The target is the bacterial hemolysin/hemagglutinin-like protein HecA, or possibly one domain of it.

Target sequence: MKEMAAKVAKKNGWKEVDKDIKSKNVGRKIYTDGKNYYSLDTQHGRFEMQNKRGKHQGEIDMDLNKITNKPADKSGRHDINVK

Starting minibinder: QPAGLVPLTAADERAIAREAAELYEEFGLTRSPDALVDYGLDIVFNHYEENYGQEPSDDDLGVILLAVLARRKASGGPALRALLRIVRAARRRQ

Every structure and binding effect described here is computed, and none has been measured.

What happens when the starting binder takes Y39D, E49D and E55Y? Predicted binding is greatly reduced. Binder Tyr39 had rested against target Lys55 and Lys74 and hydrogen-bonded to Asp79, while binder Glu49 and Glu55 formed salt bridges with target Lys35 and Lys52, respectively. The variant cannot be placed reliably, but an aspartate near the target's Asp79 may be repelled.

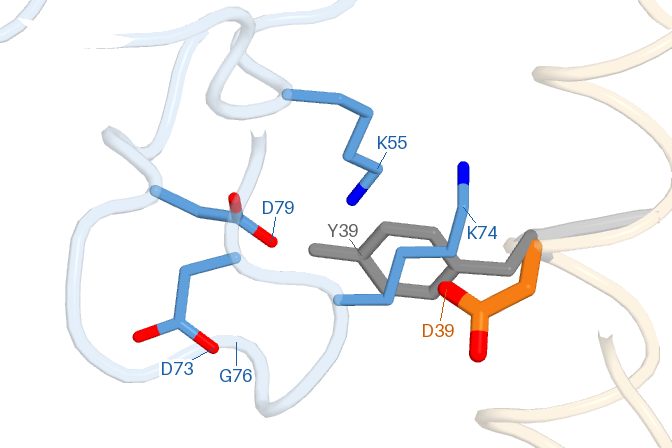
Y39D is overlaid on the starting pose near target Lys55, Lys74 and Asp79, with the old side chain gray, the new one orange and target residues blue. Only one of the repeated predictions is pictured each time, with dashes for its possible hydrogen bonds; only those that persist from model to model count as bonds in the text.

How does the starting binder fare with A35F, Y39R, D42N and A70E? It is much more likely to bind, by the model. In the binder's second helix, Phe35 reaches target Ser75, which alanine did not. Binder Arg39 forms a salt bridge with target Asp79 and still lies against Lys74, though close to the like charge of Lys55. Binder Asn42 trades a salt bridge with target Arg53 for a hydrogen bond and keeps its bond to Asn51, while binder Glu70 makes no lasting contact.

The new packing and charge pairing plausibly outweigh some contact lost by binder Arg31 and Glu55, though no mutation can take sole credit. All four carry forward in the running best.

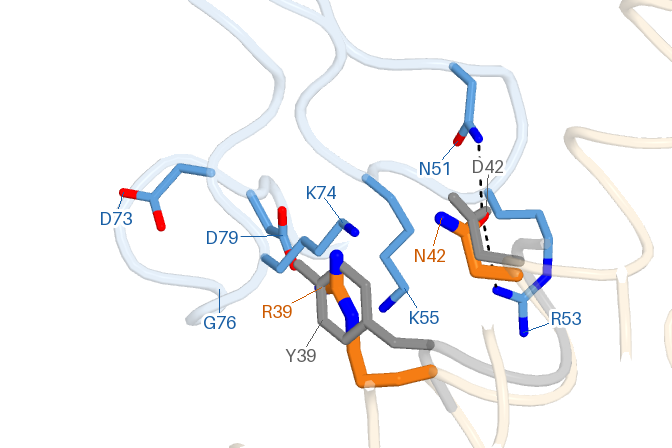
Y39R and D42N are shown with target Asn51, Arg53, Lys55, Lys74 and Asp79.

What do R31K, F35Y and N42D do to this design? They reduce predicted binding. Binder Lys31 keeps arginine's hydrogen bond to the backbone of target Ser75, binder Tyr35 replaces packing with hydrogen bonds to the target backbone from Lys74 to Gly76, and binder Asp42 restores the salt bridge with target Arg53. These contacts look favorable and do not explain the decline.

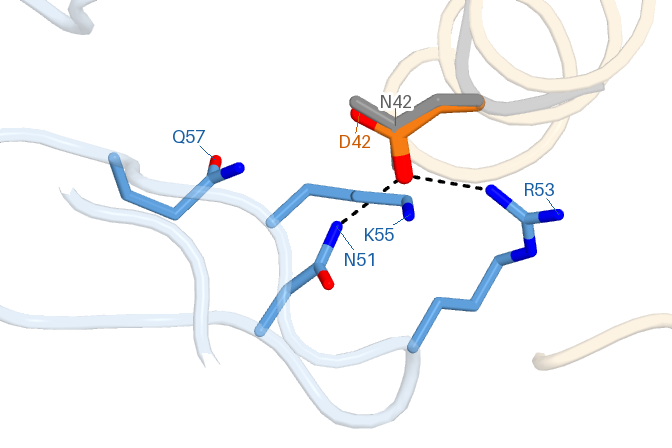
N42D is shown with target Asn51, Arg53 and Lys55.

And if F35Y comes with F27M and E55Q? Predicted binding is essentially unchanged, so the running best stays. Binder Tyr35 hydrogen-bonds to the backbone of target Lys74 and Ser75, while Met27, in the binder's first helix, keeps phenylalanine's contact with Lys74 but loses Ser75. Binder Gln55 gives up the salt bridge to target Lys52, and binder Glu49 loses its own to target Lys35. Gains and losses may cancel, or these contacts may each matter little.

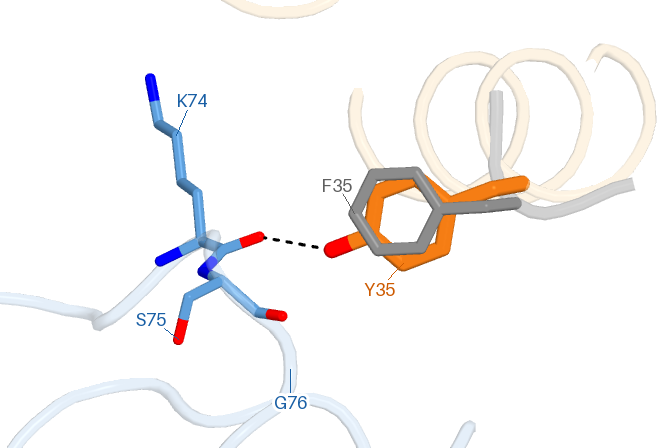
F35Y is shown with target Lys74, Ser75 and Gly76.

Where do D38E, F45Y, E49Q and L61F lead? The model finds this variant far less likely to bind. Binder Asp38 had paired with target Arg53 and Lys55, with a backbone hydrogen bond to Arg53 as well; the longer glutamate keeps only the Arg53 salt bridge. Binder Gln49 merely grazes target Lys35, and binder Asn42 loses its bond to target Arg53. Binder Tyr45 and Phe61 both rest against that arginine, but packing apparently cannot replace the polar contacts.

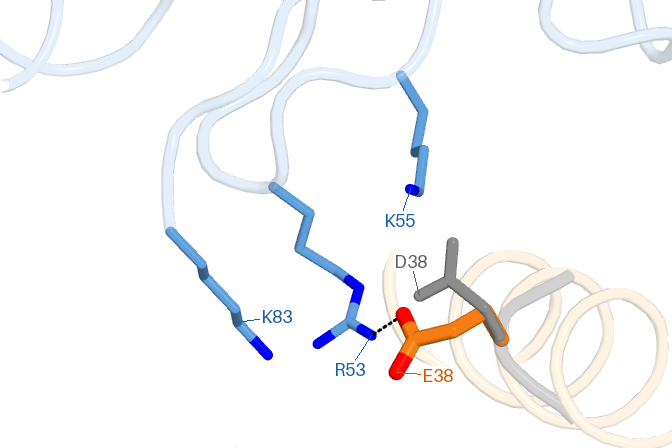
D38E is shown with target Arg53, Lys55 and Lys83.

What is the effect of F35V, F45L and L61Y? Predicted binding falls sharply. Binder Phe35 had covered target Ser75, and binder Phe45 had lain against target Asn51 and Arg53, with Leu61 of the binder's third helix brushing the same arginine. No dependable complex emerges. Valine and leucine may lack the reach and flat faces of the rings, and tyrosine may crowd Arg53.

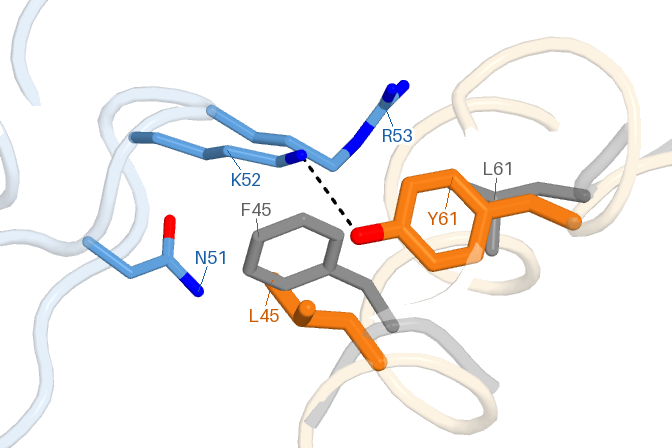
F45L and L61Y are shown with target Asn51, Lys52 and Arg53.

How about D38Q, R39L, F45Q and E55Q? The binder becomes much less likely to bind, by the model, and its position is uncertain. These mutations remove the charges that paired binder Asp38 with target Arg53 and Lys55, binder Arg39 with target Asp79, and binder Glu55 with target Lys52, along with the ring at binder position 45. E55Q was tolerated earlier, so suspicion falls more on the others.

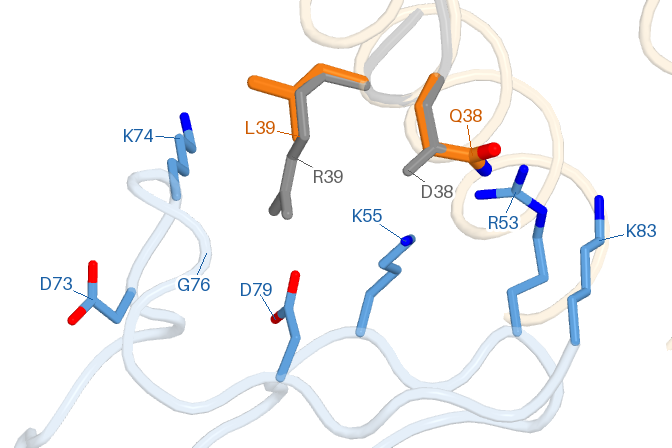
R39L and D38Q are overlaid on the running best's pose near target Arg53, Lys55 and Asp79.

What follows from D38N, L41E and N46E, all in the binder's second helix? Predicted binding drops steeply, leaving no trustworthy pose. Asparagine resembles binder Asp38 in shape but cannot form its salt bridges. Binder Leu41 had only skimmed target Arg53, and binder Asn46 had hydrogen-bonded to target Asn51. The variant is more negative overall, which suggests that placement of charge matters more than its total on this lysine-rich surface.

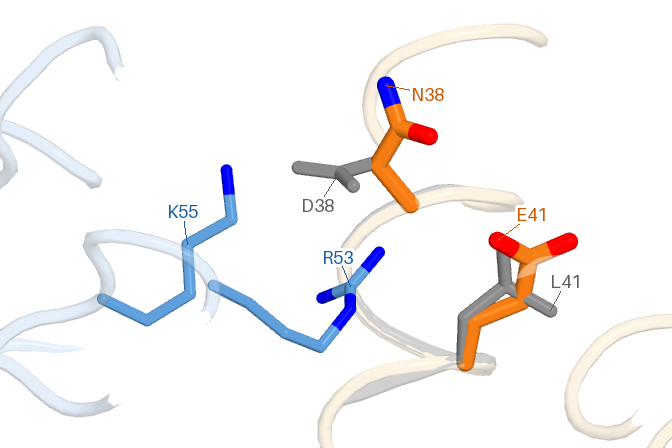
D38N and L41E are overlaid on the running best's pose near target Arg53 and Lys55.

What do A3P, L65A and A67P bring? Predicted binding is improved, and all three carry forward in the new running best. Binder position 3 lies in the opening loop and positions 65 and 67 in the third helix, and none keeps contact with the target before or after. Contacts therefore do not explain the gain. Proline restricts the backbone and alanine removes bulk, so a shift in the binder's own shape is one possibility.

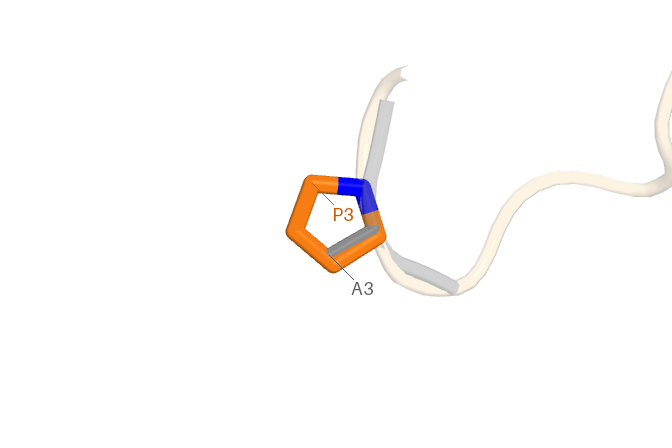
A3P is shown, with no target residue near enough to draw.

How does this design respond to R39W, N42Q and F45Q? Its predicted binding is greatly reduced. Binder Arg39 had paired with target Asp79 and hydrogen-bonded to the backbone of Lys74, while binder Asn42 and Phe45 both met target Asn51 and Arg53. The new arrangement is unresolved, but tryptophan cannot supply the charge, and glutamine may be too long at 42 and a poor substitute for a ring at 45.

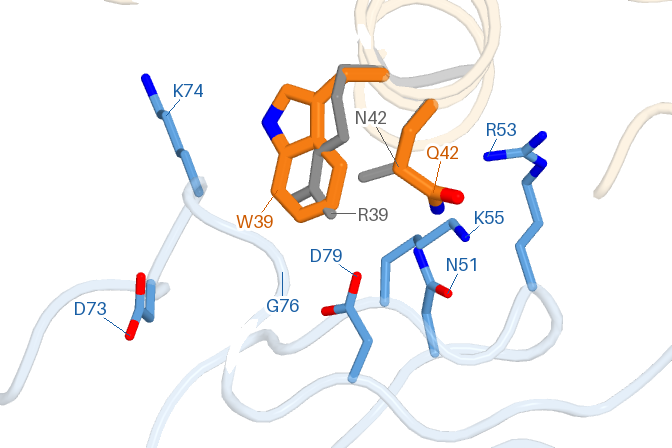
R39W and N42Q are overlaid on the running best's pose near target Asn51, Arg53, Lys74 and Asp79.

What about F27W, D38A, F45Y and E49D? By the model, binding is far less likely, with no settled placement. Alanine removes the salt bridges from binder Asp38 to target Arg53 and Lys55, and aspartate shortens binder Glu49's reach toward target Lys35. The larger rings may also fit poorly where binder Phe27 met target Lys74 and Ser75 and binder Phe45 met target Asn51 and Arg53.

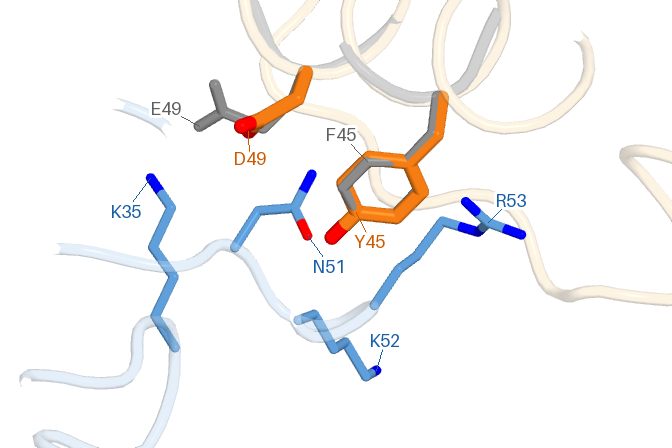
F45Y and E49D are overlaid on the running best's pose near target Lys35, Asn51 and Arg53.

How do R39Y, F45R and E55W work out? They bring a large loss in predicted binding, and no reliable pose. Restoring tyrosine at binder position 39 forfeits the salt bridge with target Asp79, and tryptophan at binder position 55 forfeits the one with target Lys52. Arginine in place of binder Phe45 would put a positive charge beside target Arg53, where repulsion is plausible.

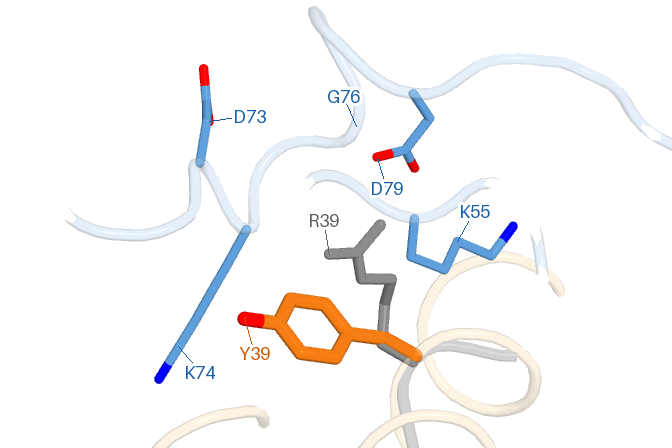
R39Y is overlaid on the running best's pose near target Lys55, Lys74 and Asp79.

What comes of F27M, R39L, E55Q and D58S? Predicted binding is heavily reduced, and the binder cannot be located with confidence. F27M and E55Q appeared together earlier without net harm, which points toward the other two. Leucine cannot pair with target Asp79 as binder Arg39 did, and serine removes the salt bridges from Asp58, in the binder's third helix, to target Arg53 and Lys83.

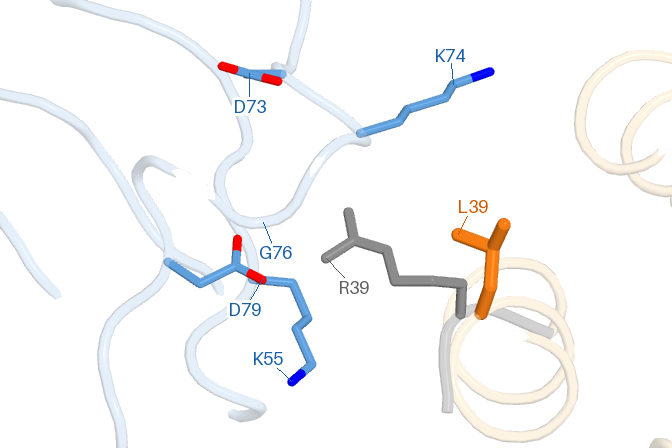
R39L is overlaid on the running best's pose near target Lys55, Lys74 and Asp79.

Where do L5A, F27Y, N42D and E55D leave the binder? The model rates it much less likely to bind and finds no clear pose. Binder Leu5 had no lasting target contact. The other mutations add a hydroxyl near target Lys74 and Ser75, add a charge near target Asn51 and Arg53, and shorten the acid facing target Lys52. These are modest changes, and the old contacts do not account for so large a fall.

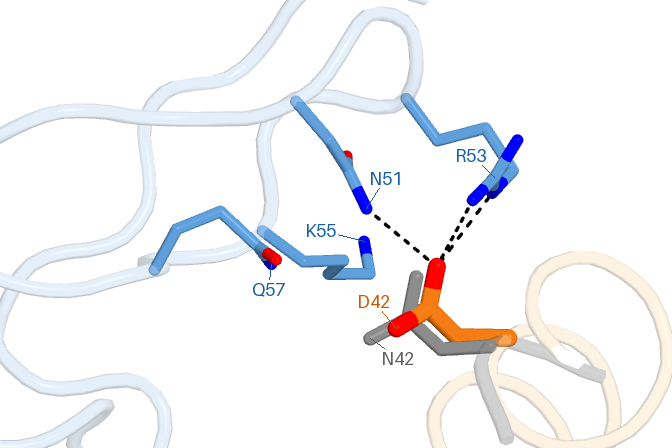
N42D is shown with target Asn51, Arg53 and Lys55.

What happens with F27A, F35Y, N46D and L61R? Predicted binding is far lower, and the docking is uncertain. Alanine strips away binder Phe27's packing against target Lys74 and Ser75, and aspartate alters binder Asn46's hydrogen bonding to target Asn51. Arginine replaces binder Leu61 right beside target Arg53, inviting repulsion. F35Y was tolerated in another combination, so it seems a less likely cause.

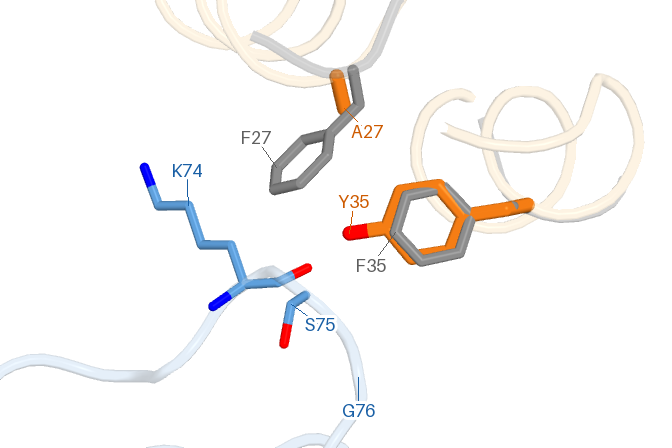
F35Y and F27A are overlaid on the running best's pose near target Lys74, Ser75 and Gly76.

What is the result of R31K, E49D and E55D, which all preserve charge? Predicted binding is greatly reduced, with no credible placement. Binder Arg31 had hydrogen-bonded to the backbone of target Ser75, a bond lysine kept in an earlier trial. Binder Glu49 and Glu55 had reached target Lys35 and Lys52, and aspartates, one carbon shorter, may fall short or sit awkwardly.

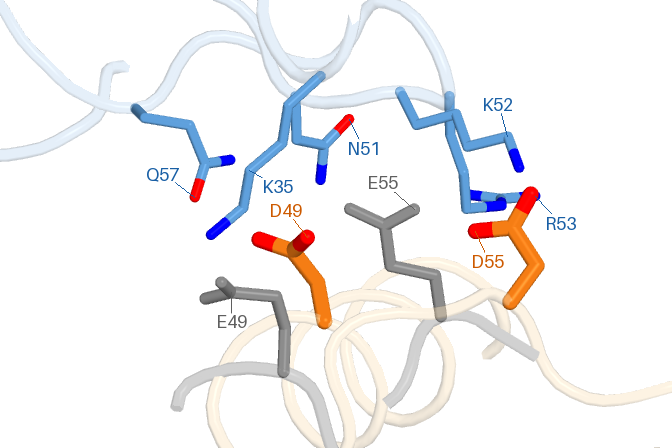
E49D and E55D are overlaid on the running best's pose near target Lys35 and Lys52.

How does the binder take F27S, R31Q, E55W and L61M? It is far less likely to bind, by the model, and its pose is in doubt. Binder Phe27 and Arg31 had both held the target loop around Ser75, so replacing them together may loosen that side. Tryptophan removes binder Glu55's charge pairing with target Lys52, while methionine is a milder change where binder Leu61 met target Arg53.

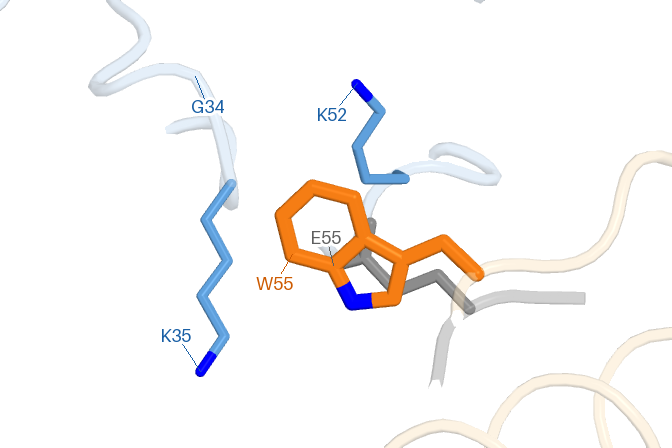
E55W is shown with target Gly34, Lys35 and Lys52.

What do R39Q, L41K, N42D and I86M produce? Predicted binding declines steeply. Binder Gln39 keeps the hydrogen bond to the backbone of target Lys74 but loses the salt bridge with Asp79, a plausible cause. Binder Asp42 gains a salt bridge with target Arg53, but binder Asp38 loses its backbone hydrogen bond there. Binder Lys41 only grazes that arginine, binder Met86 stays clear of the target, and binder Leu23 newly meets target Lys74.

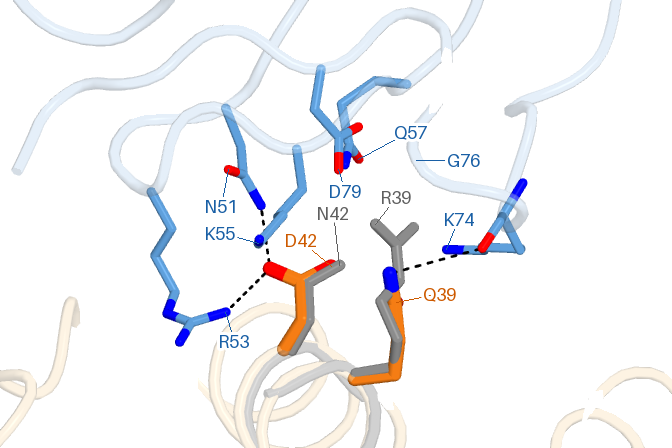
N42D and R39Q are shown with target Asn51, Arg53, Lys74 and Asp79.

The best design overall carries A3P, A35F, Y39R, D42N, L65A, A67P and A70E. It has a confidently modelled interface and is predicted to be much more likely to bind than the start.

Final sequence: QPPGLVPLTAADERAIAREAAELYEEFGLTRSPDFLVDRGLNIVFNHYEENYGQEPSDDDLGVIALPVLERRKASGGPALRALLRIVRAARRRQ

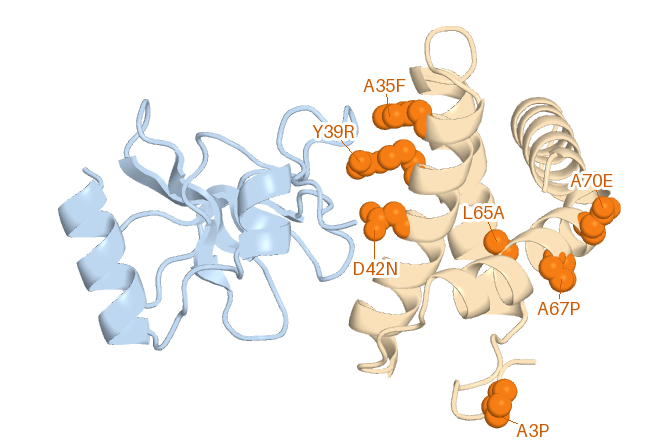
The final complex is shown with the target pale blue, the binder pale orange and the side chains that differ from the start as orange spheres.

What, then, does this target want? The predictions favor a binder whose second helix meets a mostly positive set of loops with carefully placed side chains. Around target Arg53, they favor aspartates at binder positions 38 and 58, which also reach target Lys55 and Lys83, with phenylalanine at 45 and leucine at 61 for packing. Asparagines at binder positions 42 and 46 hydrogen-bond to target Asn51.

On the other side, they favor binder Arg39 pairing with target Asp79, and binder Phe27, Arg31 and Phe35 along target Lys74 and Ser75. Glutamates at binder positions 49 and 55 suit target Lys35 and Lys52, although Gln55 is tolerated in combination with Met27 and Tyr35.

The predictions argue against removing the charge at binder positions 38 or 39, shortening those glutamates, losing the ring at 45, or adding positive charge beside target Arg53. Because mutations always came in groups, each of these preferences remains an inference.